# Editing a minibinder against archaeal ribosomal protein eL30

A site that mixes oily side chains, charges of both signs and exposed backbone asks a binder to cover the first while finding partners for the rest. The archaeal large ribosomal subunit protein eL30 posed this problem to a three-helix minibinder of 68 residues. All structures and binding effects described here were computed, and none was measured.

Target sequence: MVKTRSRKKGKRGGPEKSTLSTIPREIRRAVDTGKVVFGSRQGIDFAEKEGKAKLLVVSSNCPKDLKETVENNCKKSQTAFFEFTGTSVELGSLCGKPFLVAVLSVLDEGNSDILKVIGKK

Starting binder: SNERERLYNIYNKFMKREIEKLIEKADKKELDTVEKMLDGMEEQVDGDEEQAIEMIKELRKLIEEKRQ

Predicted complex (target, then binder):
């Protein structure tokens, strides 16, 4: 009868909230508590317009031309930009959506710290 | 503008290809999941996005053909 159940020391990685997966967690929190738009037509438009979106996130496999244009427009419009390390399938799953997400726009970060943690990079 | 329309077309082509890959690899349960993806995408599409609407119709056809 072992005691333990500790699957091992997985505990050691659990509570390090200051450095672990902070950005993905804050993206999901923005989706759950804020206002996020998932259409890339709207994301392309928001990237051009100062003050419309606070953050644009693109998936890693978002087409290069689209990704670069969104990023450049975000620089001109003073909008934060972040490239998620996973694919559009993974970004959709992270957001709890049944569809692929190549571009998403955060209009209101809600209870998330996403803008703070992105700016820290 | 023509540049935005070009970017929309790049996005639509990308999404079409990614979903075609999922359809090609899918088993029957995965096809149901892909169809739900199409349902969600359709909810995001404005009524004047004719190319996106036609793309979704074509992908639904591929799903039905594979279900045979």
């Amino acid at each position: 009868m072992v005691k333990t159940r500790s699957r091992k020391k997985g505990k050691r990685g659990g509570p390090e909230k200051s450095t672990l997966s902070t950005i993905p967690r804050e993206i999901r929190r923005a989706v759950d508590t804020g206002k996020v738009v998932f259409g890339s037509r709207q994301g392309i438009d928001f990237a051009e317009k100062e003050g419309k979106a606070k953050l644009l996130v693109v998936s890693s496999n978002c087409p290069k031309d689209l990704k670069e244009t969104v990023e450049n427009n975000c620089k001109k419009s003073q909008t934060a930009f972040f490239e998620f390390t996973g694919t559009s399938v993974e970004l959709g799953s992270l957001c709890g959506k049944p569809f692929l997400v190549a571009v998403l726009s955060v209009l209101d970060e809600g209870n998330s710290d996403i803008l703070k943690v992105i700016g820290k990079k | 503008s023509n540049e935005r329309e070009r970017l929309y077309n790049i996005y639509n082509k990308f999404m079409k290809r990614e979903i075609e890959k999922l359809i090609e690899k899918a088993d029957k349960k995965e096809l149901d999941t892909v169809e739900k993806m199409l349902d969600g995408m359709e909810e995001q599409v404005d009524g004047d996005e004719e190319q996106a609407i036609e793309m979704i119709k074509e992908l639904r056809k591929l799903i039905e053909e594979k279900r045979q």

The binder's first helix supplied most of the starting interface. Its Leu7, Tyr8, Ile10, Tyr11, Phe14 and Met15 covered a target surface including Ile44, Pro63, Leu66 and Leu100, while its Arg4 and Arg6 paired with target acids. Binder Met37 and Gln44 lay against the target loop around Phe99, and binder Asp48 and Glu49 formed salt bridges with target Arg41.

Each mutant carried one edit to the binder and was compared with the template, the best design up to that point.

## Glutamine 44 to asparagine

Predicted binding was improved by changing glutamine 44 to asparagine. The shorter loop residue still rested on target Phe99, while nearby binder Asp46 gained contact with target Gly39 and hydrogen bonds to the backbone and side chain of target Ser40. A better-seated loop probably outweighed some packing lost by binder Tyr8, Tyr11 and Glu49. This mutant became the template.

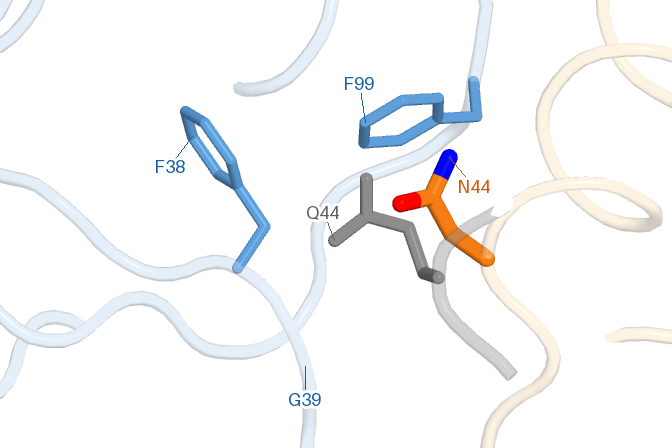
Glutamine 44 (gray) to asparagine (orange), with target Phe38, Gly39 and Phe99 in blue. Here and below, any dashes link polar atoms that lie close in one sampled model; a bond that most other predictions lack is treated as absent in the text.

## Arginine 6 to tyrosine

Arginine 6 to tyrosine left predicted binding essentially unchanged. This first-helix position traded its salt bridge with target Asp65 for a hydrogen bond and packing against the same residue, apparently an even exchange. The template kept arginine.

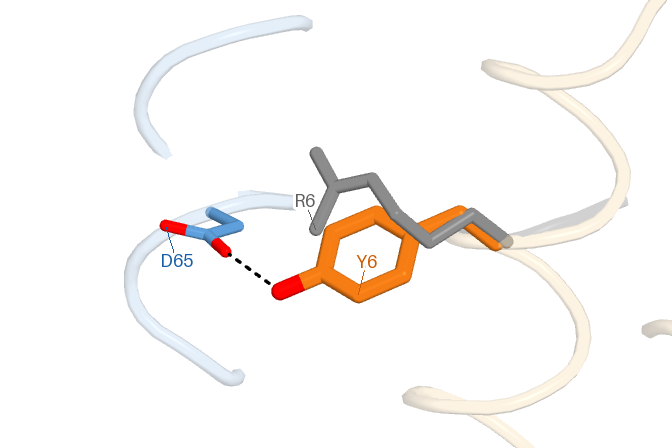
Arginine 6 to tyrosine, with target Asp65.

## Aspartate 46 to serine

Aspartate 46 to serine was expected to hurt badly. The loop aspartate had lain against target Gly39 and Ser40 and hydrogen-bonded to the backbone of Ser40 and Arg41. Serine only grazed Arg41, and binder Gly47 lost its backbone hydrogen bond to that residue. A carboxylate suits backbone NH groups, and a short, neutral hydroxyl probably could not replace it.

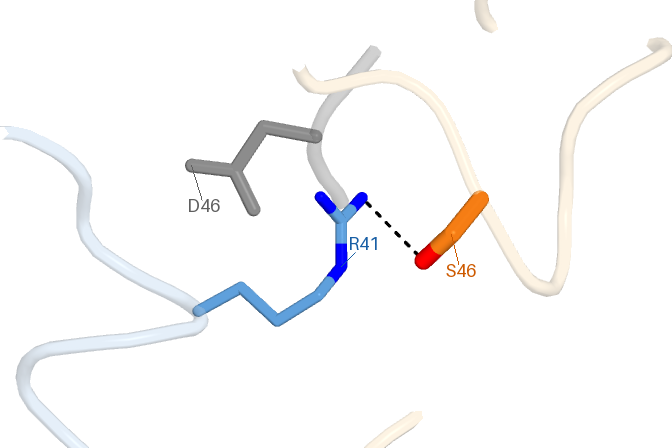
Aspartate 46 to serine near target Arg41, with the old binder overlaid on the new pose.

## Glutamate 18 to lysine

Changing glutamate 18 to lysine made the design far less likely to bind, by the model. This first-helix glutamate had only brushed target Asn61 and Leu100, and the mutant could not be placed reliably. Charge reversal may have mattered, but the contacts offered no explanation.

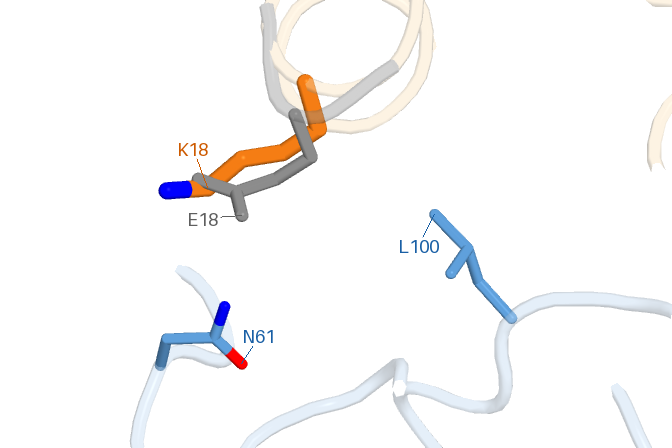
Glutamate 18 to lysine, with target Asn61 and Leu100.

## Asparagine 44 to tyrosine

Asparagine 44 to tyrosine was predicted to be harmful. Tyrosine kept the contact with target Phe99, added packing on Phe38 and hydrogen-bonded to the target backbone at Phe38 and Gly39. However, binder Asp46 lost its contact with target Gly39 and its hydrogen bonds to Ser40. The bulky ring seemed to gain its contacts at its neighbor's expense.

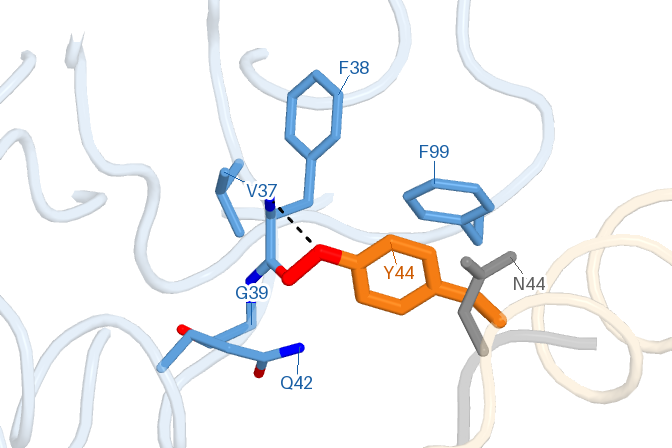
Asparagine 44 to tyrosine, with target residues including Phe38, Gly39 and Phe99.

## Arginine 4 to lysine

With arginine 4 changed to lysine, predicted binding stayed about the same. Both side chains reached from the first helix to form salt bridges with target Asp45 and Glu48, suggesting that either positive group sufficed. The edit was not carried forward.

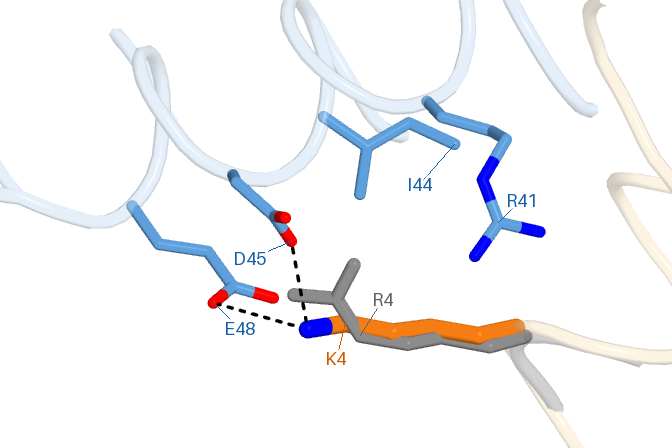
Arginine 4 to lysine, with target Arg41, Ile44, Asp45 and Glu48.

## Aspartate 46 to glutamate

Aspartate 46 to glutamate sharply reduced predicted binding. Despite having the same charge, glutamate replaced the aspartate's hold on target Gly39, Ser40 and Arg41 with no lasting contact, and binder Gly47 again lost its bond to Arg41. Taken with the serine mutant, this suggested that the site needed a carboxylate at exactly aspartate's reach.

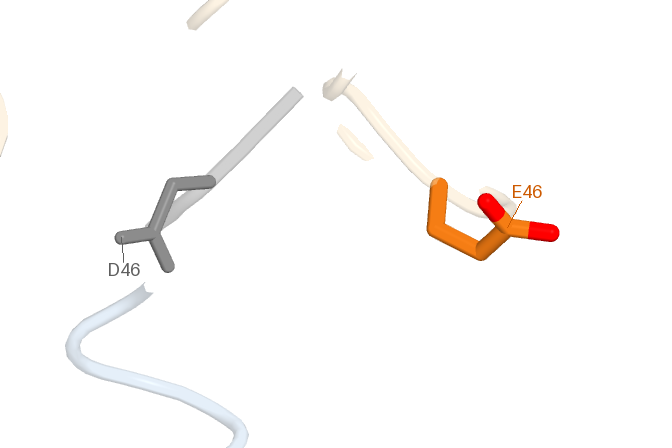
Aspartate 46 to glutamate, with the old binder overlaid on the new pose.

## Tyrosine 8 to tryptophan

The edit of tyrosine 8 to tryptophan was expected to hurt. The larger ring extended this first-helix position's packing from target Arg41 to Ser40 and Ile44 as well, but binder Tyr11 lost touch with target Leu66. Tryptophan may have crowded the helix out of its earlier fit.

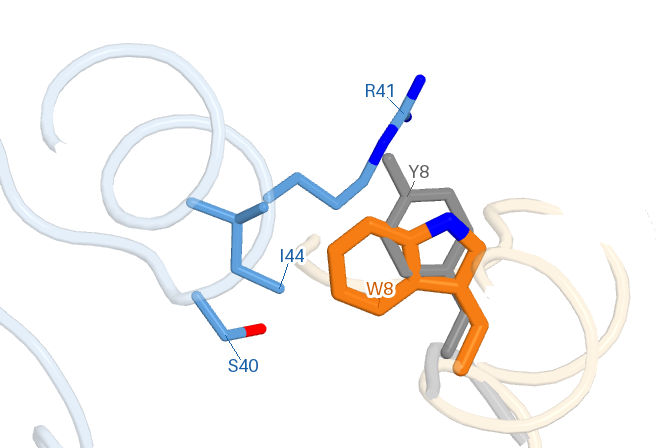
Tyrosine 8 to tryptophan, with target Ser40, Arg41 and Ile44.

## Glutamate 18 to arginine

Glutamate 18 to arginine was predicted to be very harmful. Both residues merely skimmed target Asn61 and Leu100, so contacts did not account for the difference. As with lysine, a positive charge here may have been unfavorable near a target rich in basic residues.

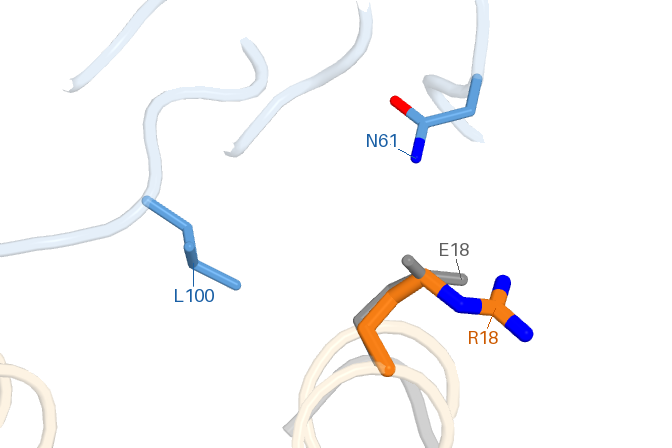
Glutamate 18 to arginine, with target Asn61 and Leu100.

## Isoleucine 10 to tryptophan

Predicted binding fell steeply on changing isoleucine 10 to tryptophan. From the first helix, isoleucine had touched target Pro63 and Asp65, whereas tryptophan reached only Asp65. A compact aliphatic group suits proline's nonpolar ring, and the indole was probably too large to settle there.

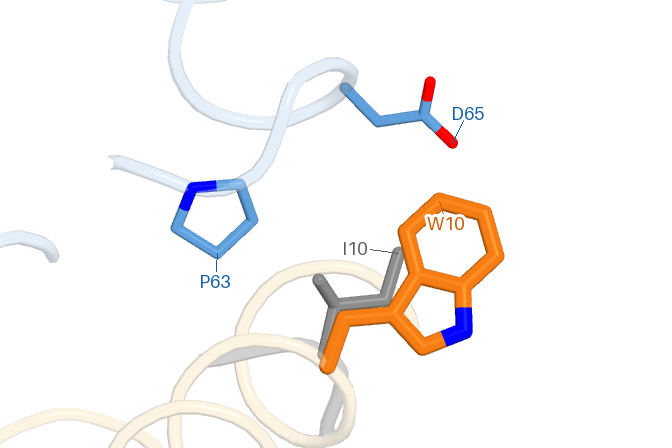
Isoleucine 10 to tryptophan, with target Pro63 and Asp65.

## Tyrosine 11 to lysine

By the model, tyrosine 11 to lysine made binding less likely. Lysine preserved this first-helix position's contacts with target Ser40 and Leu66, and binder Ile19 picked up target Leu100. Yet binder Asp46 lost its packing on target Gly39 and its hydrogen bonds to Ser40, so the flexible, charged chain may have unsettled the loop.

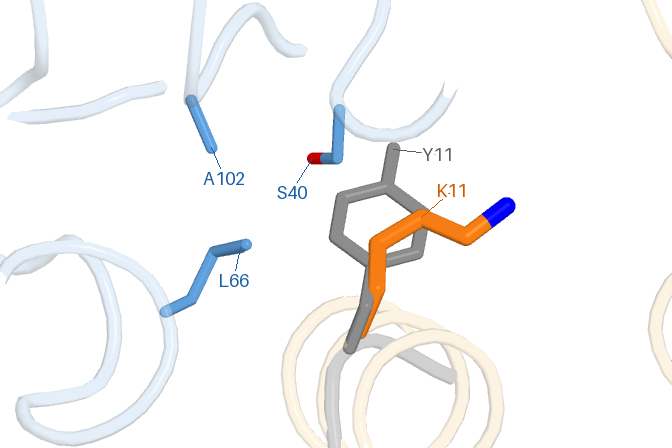
Tyrosine 11 to lysine, with target Ser40, Leu66 and Ala102.

## Tyrosine 11 to histidine

Tyrosine 11 to histidine was expected to help. The smaller ring gave up target Leu66 but stayed against Ser40 and added a hydrogen bond to it. Binder Asp46 lost its bond to that serine's side chain while retaining its hold on the target backbone. Histidine apparently partnered the hydroxyl without dislodging the loop, and this mutant became the template.

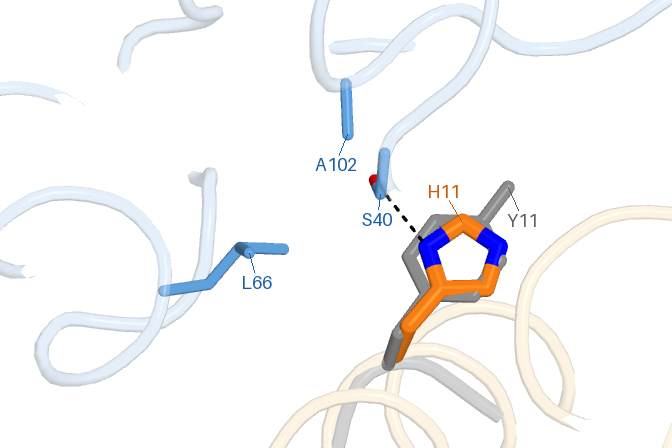
Tyrosine 11 to histidine, with target Ser40, Leu66 and Ala102.

## Glutamate 49 to aspartate

Glutamate 49 to aspartate greatly reduced predicted binding. The third-helix glutamate had scarcely reached target Arg41, whereas aspartate formed a salt bridge with it. Binder Asp46 also paired with Arg41, losing its packing on target Gly39 and Ser40 and its bond to the Ser40 backbone. The new salt bridges were probably poor compensation for that close fit.

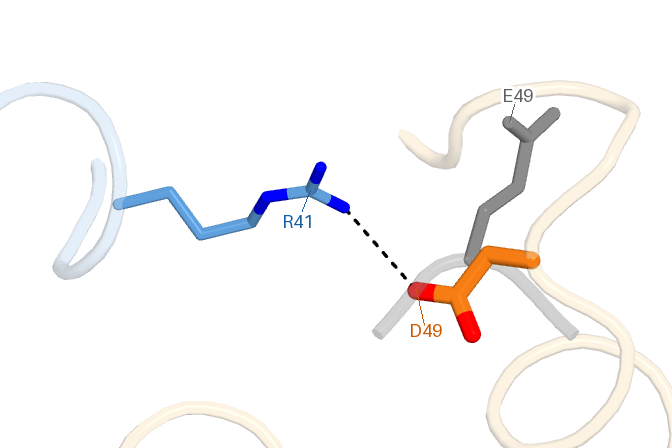
Glutamate 49 to aspartate, with target Arg41.

## Glutamate 18 to glutamine

Changing glutamate 18 to glutamine was predicted to be harmful. A glancing contact with target Leu100 became firmer packing, which did not explain the loss. Charge offered a plausible reading of all three edits here, since neutralizing the acid hurt and reversing it had hurt more.

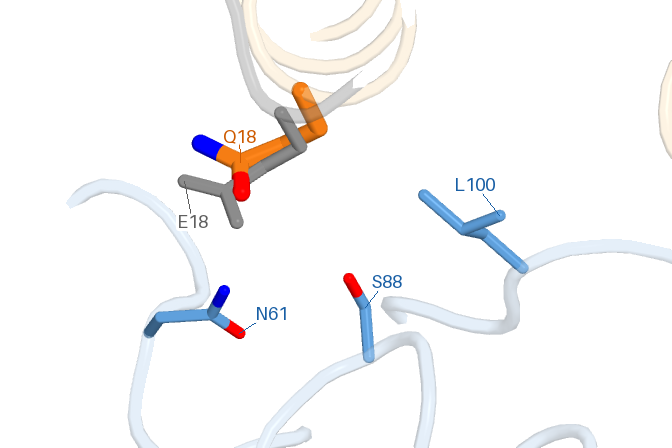
Glutamate 18 to glutamine, with target Asn61, Ser88 and Leu100.

## Glutamate 65 to alanine

Glutamate 65 to alanine was predicted to be harmless, with no clear benefit. Neither side chain at this third-helix position made sustained contact with the target, and the template kept glutamate.

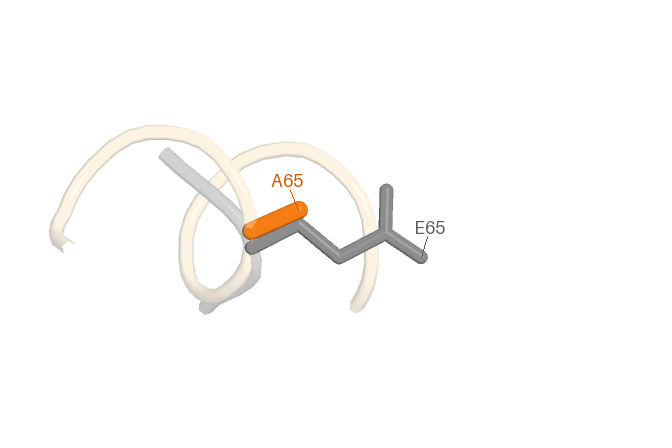
Glutamate 65 to alanine on the binder.

## Histidine 11 to serine

Predicted binding was reduced by changing histidine 11 to serine. Serine still hydrogen-bonded to target Ser40 but no longer packed against it. Binder Asp46 also lost its packing on target Gly39 and Ser40 and its bond to the Ser40 backbone. Together with the lysine mutant, this suggested that a ring at position 11 helped support the loop.

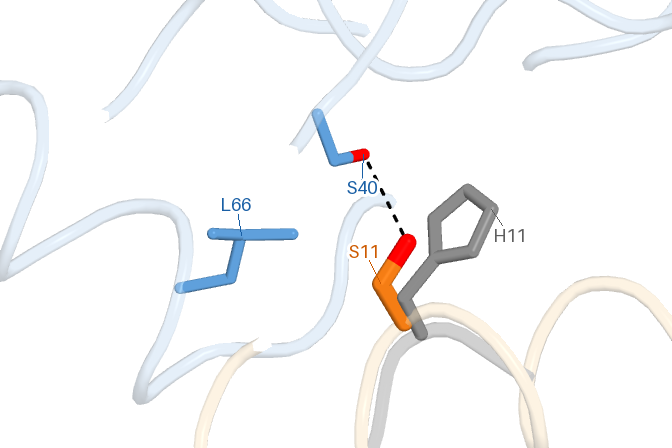
Histidine 11 to serine, with target Ser40 and Leu66.

## The resulting design

The best design combined glutamine 44 to asparagine with tyrosine 11 to histidine. Its predicted binding was greatly improved over the start, and its interface was modelled with confidence.

Final binder: SNERERLYNIHNKFMKREIEKLIEKADKKELDTVEKMLDGMEENVDGDEEQAIEMIKELRKLIEEKRQ

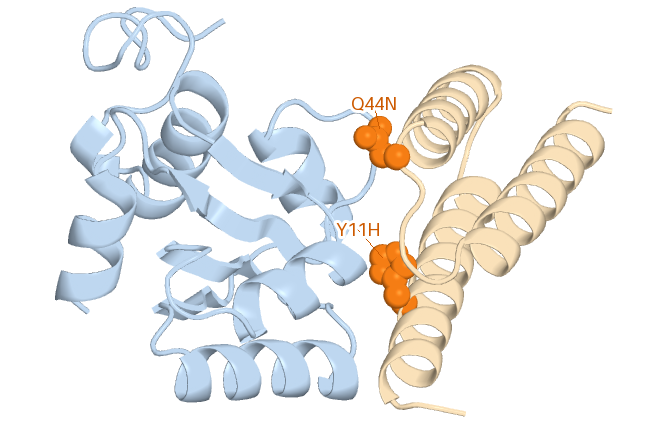
The final complex, with the target pale blue, the binder pale orange and the edited side chains as orange spheres.

## What eL30 wanted from a binder

The predictions favored a binder loop seated against target Gly39, Ser40 and Arg41, with aspartate at binder position 46 bonding to the backbone, a compact asparagine at 44 and histidine's small polar ring at 11. Along the first helix, they favored isoleucine at 10 against target Pro63 and an acid at 18. Binder position 4 accepted either arginine or lysine, and position 6 either arginine or tyrosine. Binder Leu7, Phe14, Met15, Ile19 and Met37 supplied further nonpolar packing, though no edit tested them.

The predictions disfavored tryptophan at binder positions 8 and 10, a positive charge at 18, and serine or glutamate at 46. They also disfavored extra contacts, such as those of tyrosine at 44 or aspartate at 49, that came with a loosening of Asp46's hold on the target backbone.